Biochemist: The target is the ribonuclease P protein component from Clostridia, with this sequence: MKKGERLKNNNDFKKIYNKGKSYVHPLAVLYVLENSLGKNRVGFSVSKRLGNAVQRNRIKRILREVFRHKKDDLKIGYDFILIARPRIKNASYLQIDKAVLGLLNKAKLFEDKRGNS

The starting binder is a nanobody, numbered sequentially rather than by an antibody scheme: QVQLVESGGGLVQAGDSLRLSCAASGRTEGVDAMGWFRQALGKEREFVAVIKTRRGRTYYTDSVKGRFTISRDNAKNTVYLQMNSLKPEDTAVYYCARLIEGDSGDQYYYDYDYYWGQGTQVTVSS

The predicted pose of the binder on its target:
Amino acid sequence: MKKGERLKNNNDFKKIYNKGKSYVHPLAVLYVLENSLGKNRVGFSVSKRLGNAVQRNRIKRILREVFRHKKDDLKIGYDFILIARPRIKNASYLQIDKAVLGLLNKAKLFEDKRGNS
Amino acid sequence: QVQLVESGGGLVQAGDSLRLSCAASGRTEGVDAMGWFRQALGKEREFVAVIKTRRGRTYYTDSVKGRFTISRDNAKNTVYLQMNSLKPEDTAVYYCARLIEGDSGDQYYYDYDYYWGQGTQVTVSS
Repeated sequence: MKKGERLKNNNDFKKIYNKGKSYVHPLAVLYVLENSLGKNRVGFSVSKRLGNAVQRNRIKRILREVFRHKKDDLKIGYDFILIARPRIKNASYLQIDKAVLGLLNKAKLFEDKRGNS
Repeated sequence: QVQLVESGGGLVQAGDSLRLSCAASGRTEGVDAMGWFRQALGKEREFVAVIKTRRGRTYYTDSVKGRFTISRDNAKNTVYLQMNSLKPEDTAVYYCARLIEGDSGDQYYYDYDYYWGQGTQVTVSS
């Protein structure tokens, strides 16, 4: 049975854009807003201007995979939006990985090694 | 298939302690965290505490920090909530939850699904 809230509601996106903090990289923008859900929620935004469905799905898949490898090291209780910027179209997996890592570091979202928040 | 059974609830006085238990059955693969939520009469269910499966990191809602402790016994597949210095405001049905990486089916989102137990009543009288 699935009862969880999902980060794809227009109101959720508006709230994050309006009240969240933003961090910018040439390949992507990160918006972050604290929540009270006891979990993280992540959305990936890739504009129609970035390509056809195949191209956009590739970008989203890479962003999701890059985030997945970092998720267990992040602080808990935040909503994130990763917004692809036009230059991401020609970026490699490694370049996107470094961009996301840099954004999360700028936002101070990694837990320390003690494992508590 | 996951089953969660909470126990340890009851009627206590303010200042008392209680320890809730949540026994989980079924396979644990894909489980990101286990936690406790509570729902007071006439209110929305709210987050209380969570313990991550990997590394055992914990997170608490502000109103219980310093009073409640979540812990896990991996051998028994059981999660505990030690509740100290209980207040009447802690009165609620307490639900154990598993947070499982959700089948969003959508490449645009990364989220978790909650899988709930039946709940156990905690009543704190003044």

Where does it sit?

Structural biologist: Its CDR3 pairs backbone to backbone with the target's strand at Val42 and Phe44, amid basic target residues such as Arg6, Lys39 and Arg64. CDR1 and CDR2 lie near the target's Asp72, Asp73 and Ile76. All structures and binding outcomes here are computed, not measured.

Biochemist: The first step puts tyrosine in place of Arg54, in CDR2.

Structural biologist: Predicted affinity is essentially unchanged, so the starting design remains the running best. The ring still rests against the target's Asp72 but gives up arginine's salt bridge to it, which appears dispensable.

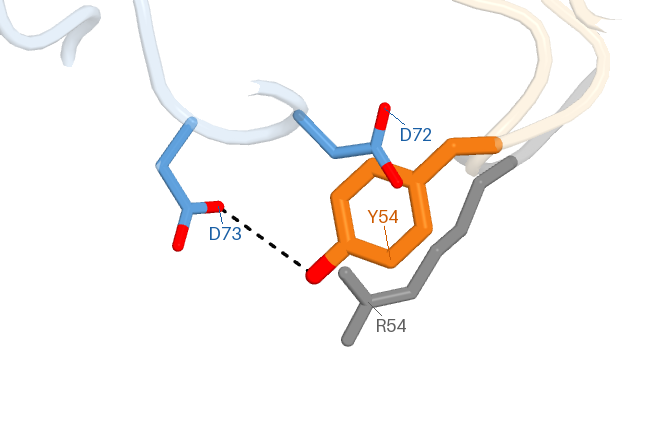
Tyrosine in place of Arg54 near target Asp72 and Asp73, with the old side chain gray, the new one orange and target residues blue. Only one of the repeated predictions is pictured each time, with dashes for its possible hydrogen bonds; the discussion ignores those that don't recur across predictions.

Biochemist: What about tyrosine in place of Asp103, in CDR3?

Structural biologist: Predicted affinity falls, and the variant cannot be placed reliably on the target. The aspartate only grazes the target's Arg6, so contacts explain little, though its charge may suit these basic surroundings.

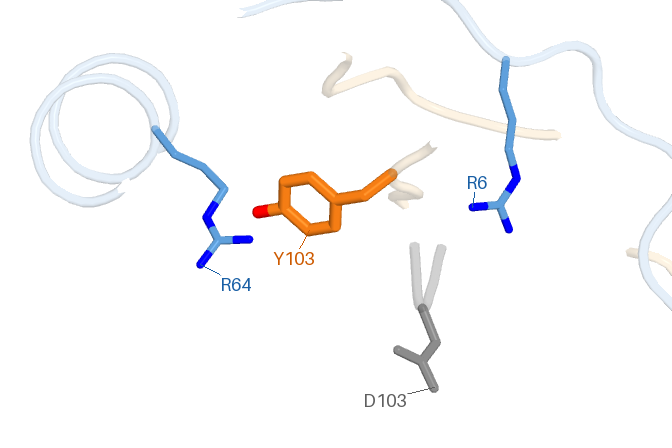
Tyrosine in place of Asp103, overlaid on the earlier pose, with target Arg6 and Arg64.

Biochemist: And serine in place of Arg57 with glutamine in place of Tyr59, both in CDR2?

Structural biologist: The pair is expected to reduce affinity and leaves the pose uncertain. Arg57 hydrogen-bonds to the backbone of the target's Asp72 and lies against its Asp73 and Glu111, while Tyr59 covers its Ile76. Losing either the charge or the ring could matter.

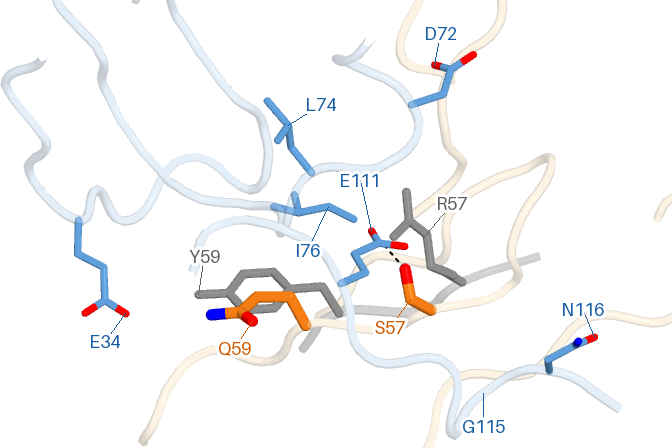
Serine in place of Arg57 and glutamine in place of Tyr59, with target residues including Asp72, Ile76 and Glu111.

Biochemist: Tyrosine in place of Asp113, in CDR3?

Structural biologist: Predicted affinity falls, with no dependable pose. The aspartate forms a salt bridge with the target's Arg6; a neutral ring cannot, and may also be too bulky.

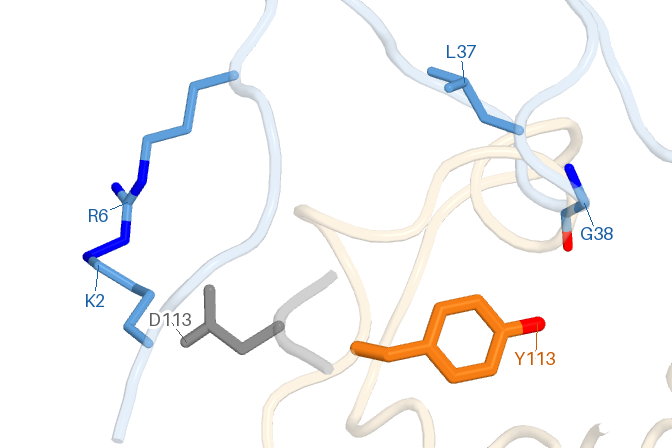
Tyrosine in place of Asp113, overlaid on the earlier pose, with target Lys2, Arg6, Leu37 and Gly38.

Biochemist: Next, proline in place of Val50 in CDR2, and glycine in place of Tyr109 in CDR3.

Structural biologist: These are expected to reduce affinity, and the placement becomes doubtful. Val50 only brushes the target, whereas Tyr109 lies against its Leu7 and Lys8. Glycine removes that surface, but proline could also distort the nanobody.

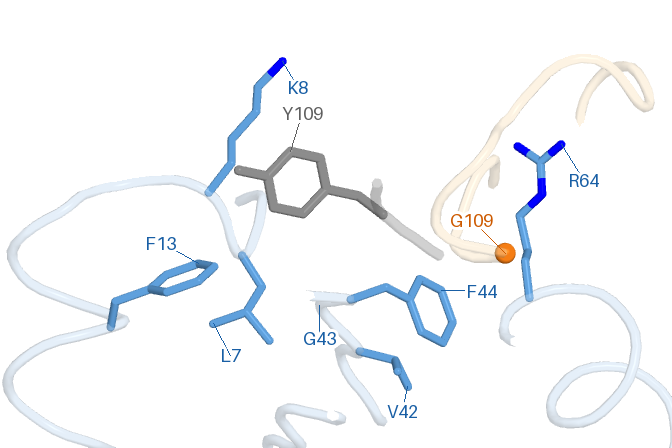
Glycine in place of Tyr109, overlaid on the earlier pose, with target residues including Leu7, Lys8 and Phe13.

Biochemist: How about valine in place of Tyr110 and phenylalanine in place of Tyr112, in CDR3?

Structural biologist: Predicted affinity falls, without a trustworthy pose. Tyr110 pairs with the backbone of the target's Val42 and nestles among its Phe44, Arg64, Phe67, Arg68 and Lys71. Valine is probably too small for that space. Tyr112, against the target's Lys39, loses only a hydroxyl, though its share is unknown.

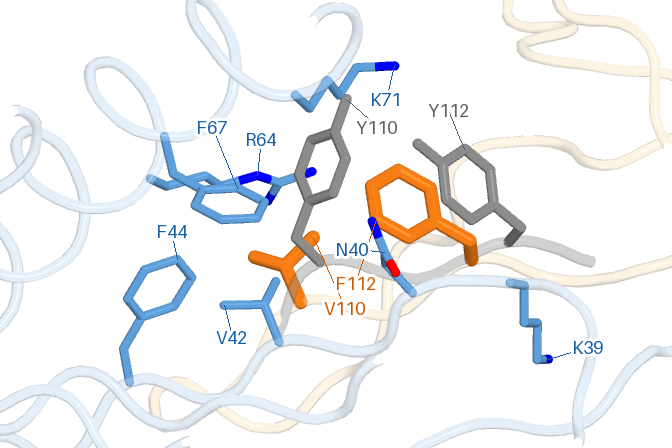
Valine in place of Tyr110 and phenylalanine in place of Tyr112, with target residues including Lys39, Phe44 and Phe67.

Biochemist: Also in CDR3, aspartate in place of Ser104 and leucine in place of Asp113?

Structural biologist: Predicted affinity holds about level, and neither mutation is kept. Leu113 trades the salt bridge with the target's Arg6 for contact with its Gly4. Asp104 now bridges to Arg6, which serine only skims, so one may compensate for the other.

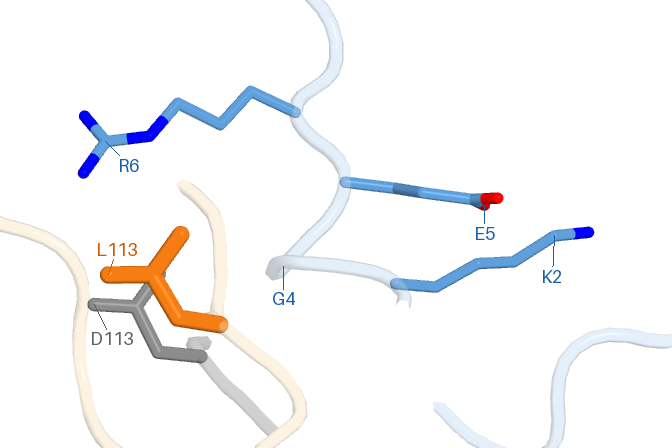
Leucine in place of Asp113, with target Lys2, Gly4, Glu5 and Arg6.

Biochemist: Glutamate in place of Arg57, with tyrosine in place of Asp111 in CDR3?

Structural biologist: That is expected to reduce affinity, and no clear pose emerges. Glutamate brings negative charge to an acidic patch of the target. Tyrosine removes Asp111's salt bridge with the target's Lys39, beside its Arg6 and Arg41. Either mismatch could be responsible.

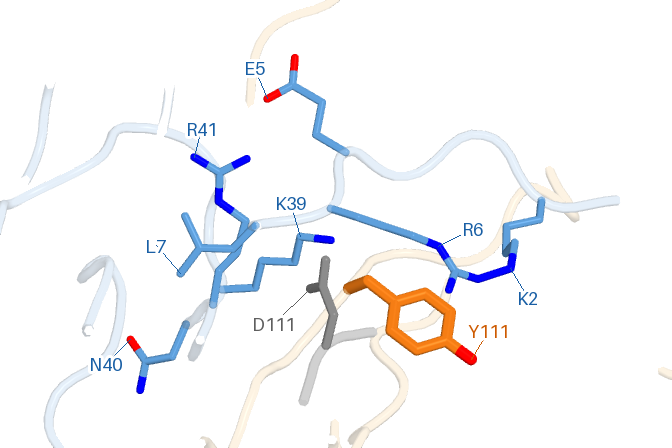
Tyrosine in place of Asp111, overlaid on the earlier pose, with target residues including Arg6, Lys39 and Arg41.

Biochemist: What of tryptophan in place of Tyr109 and histidine in place of Tyr110?

Structural biologist: Predicted affinity falls, and the pose is unreliable. Tryptophan may crowd the target's Leu7 and Lys8, or the smaller, more polar histidine may fit poorly against its Phe44 and Phe67. Aromatic character alone seems insufficient for this pair.

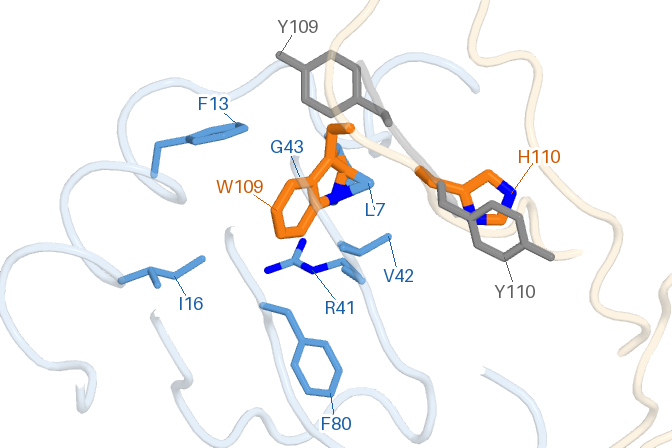
Tryptophan in place of Tyr109 and histidine in place of Tyr110, with target residues including Leu7, Phe13 and Val42.

Biochemist: Lysine in place of Arg57, on its own?

Structural biologist: This mutation is expected to reduce affinity, and it leaves the placement unresolved. The charge is preserved, so arginine's reach and flat, hydrogen-bonding guanidinium group probably matter near the target's Asp72 and Glu111.

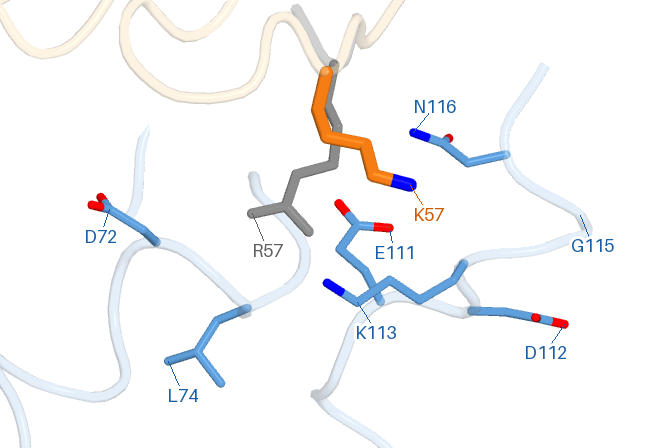
Lysine in place of Arg57, with target residues including Asp72, Glu111 and Asp112.

Biochemist: Now tyrosine in place of Asp32, in CDR1.

Structural biologist: Predicted affinity rises sharply, and this becomes the running best. Asp32 bridges to the target's Lys71 but sits close to the like charge of its Asp72. Tyrosine lies against that Asp72 and Ile76, plausibly replacing repulsion with close packing. The binder's Lys52 also gains a salt bridge with target Glu111, and Arg54 moves its bridge from target Asp72 to Asp73.

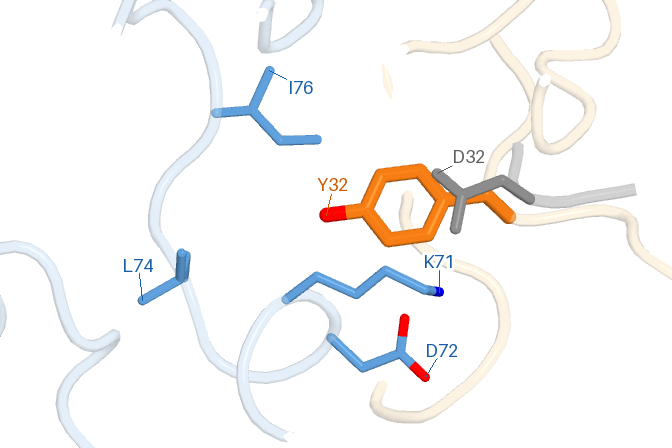
Tyrosine in place of Asp32, with target Lys71, Asp72, Leu74 and Ile76.

Biochemist: On that design, isoleucine in place of Arg57 and leucine in place of Tyr114 in CDR3?

Structural biologist: Predicted affinity falls. In the running best, Arg57 forms a salt bridge and a hydrogen bond with the target's Asp112; isoleucine loses both while still touching its Glu111. Leu114 swaps tyrosine's contacts with target Leu37, Gly38 and Lys39 for a backbone hydrogen bond to Gly4. Both losses may contribute.

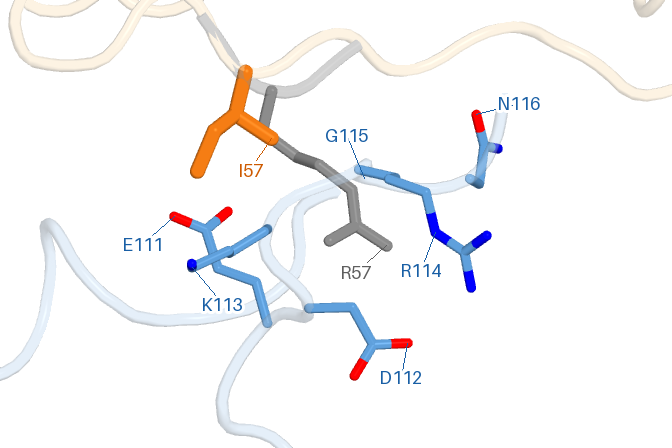
Isoleucine in place of Arg57, with target residues including Glu111, Asp112 and Lys113.

Biochemist: Tyrosine in place of Arg54 again, with serine in place of Tyr108 in CDR3?

Structural biologist: Together they are expected to enhance affinity, and both join the running best. Tyr54 rests on the target's Asp72, giving up the bridge to its Asp73. Ser108 keeps the backbone pairing with target Phe44 and the hydrogen bond to Lys60, so the ring seems unnecessary there. Tyr54 alone makes no clear difference in the starting design, but the background has changed, so the credit stays with the pair.

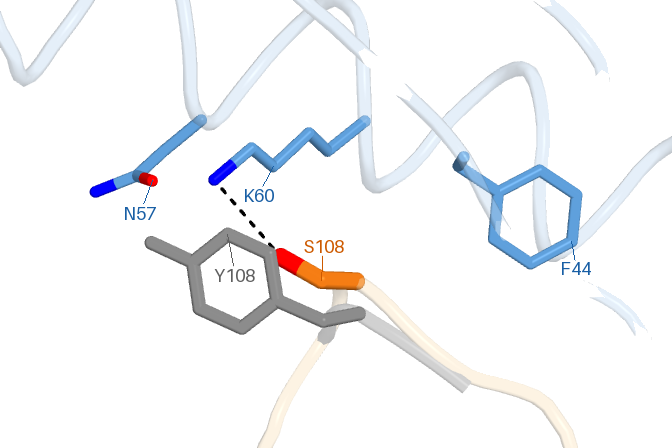
Serine in place of Tyr108, with target Phe44, Asn57 and Lys60.

Biochemist: Then serine in place of Gly102 and aspartate in place of Ser104, in CDR3?

Structural biologist: Predicted affinity rises, and both are carried forward. Ser102 makes only glancing contact, while Asp104 forms salt bridges with the target's Arg6 and Lys8. The binder's Glu101 and Asp106 also gain bridges, to target Arg64 and Lys8 respectively. Better charge matching is a likely reason, though serine may help shape the loop.

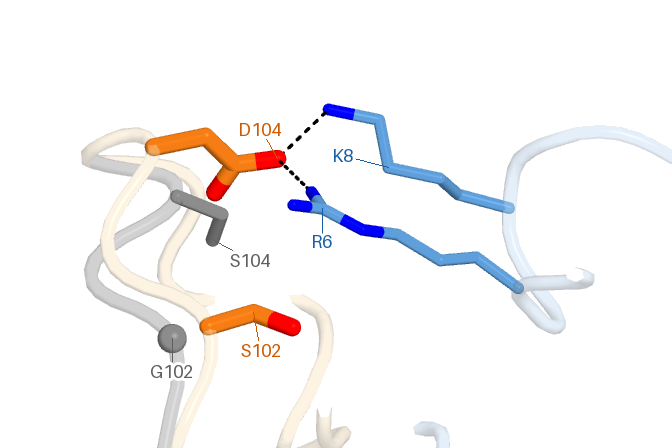
Aspartate in place of Ser104 and serine in place of Gly102, with target Arg6 and Lys8.

Biochemist: What about glutamate in place of Ser108 and aspartate in place of Tyr109?

Structural biologist: They are expected to reduce affinity greatly. The backbone hydrogen bonds survive, but Glu108 loses serine's bond to the target's Lys60, and Asp109 loses the ring's contacts with its Leu7, Lys8 and Phe13. The binder's Asp104 also releases Lys8. Extra negative charge apparently cannot replace those interactions.

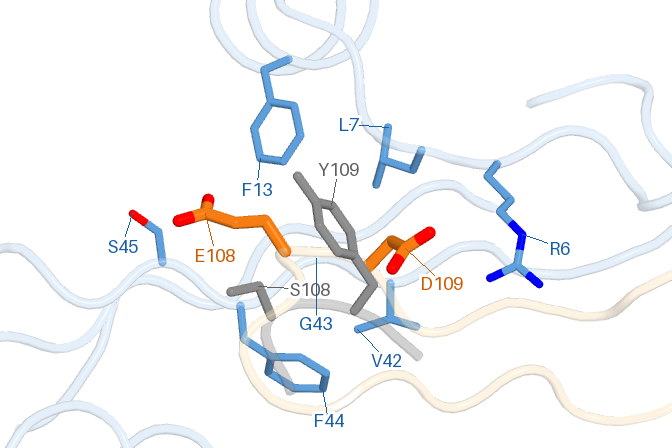
Aspartate in place of Tyr109 and glutamate in place of Ser108, with target residues including Leu7, Phe13 and Phe44.

Biochemist: Glutamine in place of Arg57, and aspartate in place of Glu101 in CDR3?

Structural biologist: Predicted affinity falls. Glutamine still touches the target's Glu111 and Gly115, but lacks the charge and hydrogen-bonds to the backbone of Gly115 instead of Asp112. The shorter Asp101 bridges to target Lys71 instead of Arg64. Either shift could be the cost.

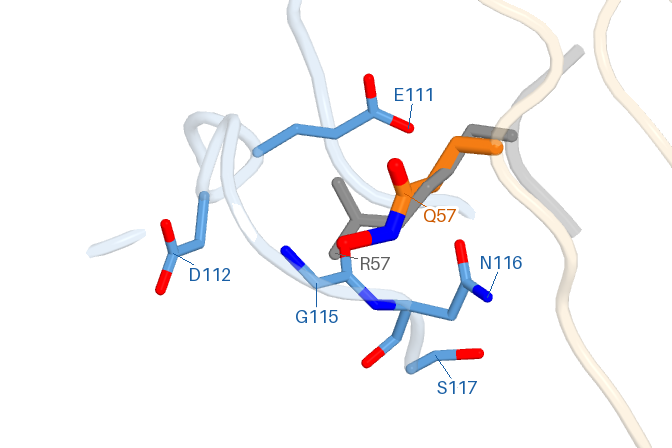
Glutamine in place of Arg57, with target residues including Glu111, Asp112 and Gly115.

Biochemist: Glycine in place of Tyr109 with glutamate in place of Asp111?

Structural biologist: Predicted affinity falls steeply. Glycine keeps the backbone hydrogen bond to the target's Arg64 but leaves its Leu7, Lys8 and Phe13 without the ring. The longer glutamate bridges to target Arg6 instead of Lys39. The binder's Glu101, Asp104 and Asp106 lose their bridges to Arg64 or Lys8, suggesting a wider disturbance of the loop.

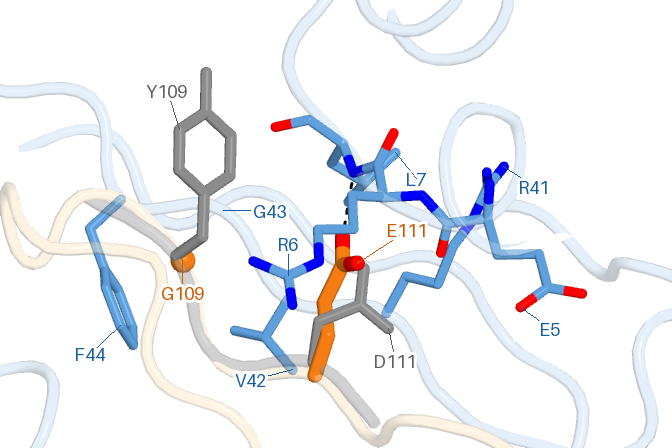
Glutamate in place of Asp111 and glycine in place of Tyr109, with target residues including Arg6, Leu7 and Arg41.

Biochemist: And aspartate in place of Arg55 in CDR2, with serine in place of Tyr109?

Structural biologist: A large reduction in affinity is expected. Serine likewise keeps the backbone bond and loses the ring's contacts. Residue 55 hardly meets the target either way, but aspartate adds negative charge near its Asp72, and the binder's Lys52 loses its bonds to target Leu74 and Glu111. The recurring losses implicate Tyr109, although it is never mutated alone.

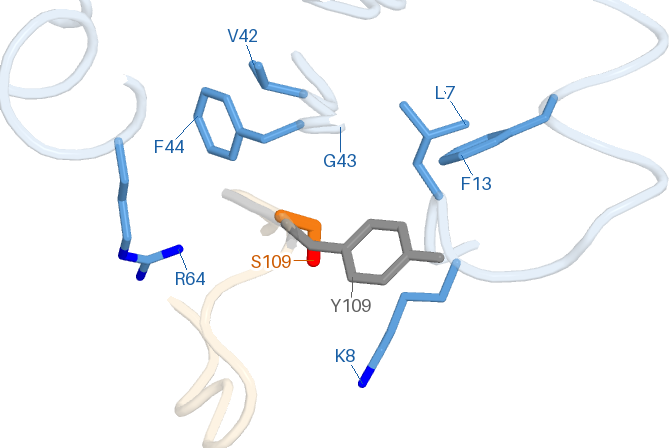
Serine in place of Tyr109, with target residues including Leu7, Lys8 and Phe13.

Biochemist: Which design comes out best overall?

Structural biologist: The one carrying Tyr32, Tyr54, Ser102, Asp104 and Ser108. Its predicted affinity is far above the starting design's, and its interface is modelled with confidence. Its sequence is: QVQLVESGGGLVQAGDSLRLSCAASGRTEGVYAMGWFRQALGKEREFVAVIKTYRGRTYYTDSVKGRFTISRDNAKNTVYLQMNSLKPEDTAVYYCARLIESDDGDQSYYDYDYYWGQGTQVTVSS

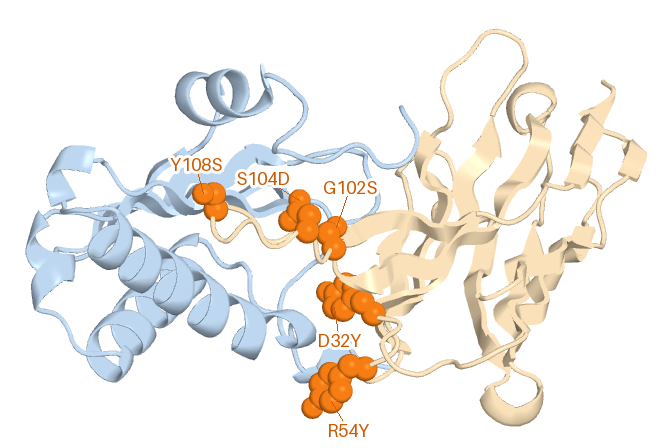
The final complex, with the target pale blue, the binder pale orange and side chains that differ from the start as orange spheres.

Biochemist: So what does this target want from a binder?

Structural biologist: The predictions favor a CDR3 that pairs with the target's strand through binder residues 108 and 110. Serine suffices at 108, while tyrosines at 109 and 110 cover the surfaces around target Leu7 and Phe13, and Phe44 and Phe67. Around them, the binder's acidic residues at 101, 104, 106, 111 and 113 meet the target's Arg6, Lys8, Lys39 and Arg64.

Near the target's Asp72, Ile76 and Glu111, the predictions favor tyrosine at binder position 32, the clearest single gain, and arginine at 57, where even lysine falls short. They argue against putting acidic side chains beside that patch, shrinking or replacing Tyr109 and Tyr110, and exchanging Asp103 or Asp113 for a bulky ring.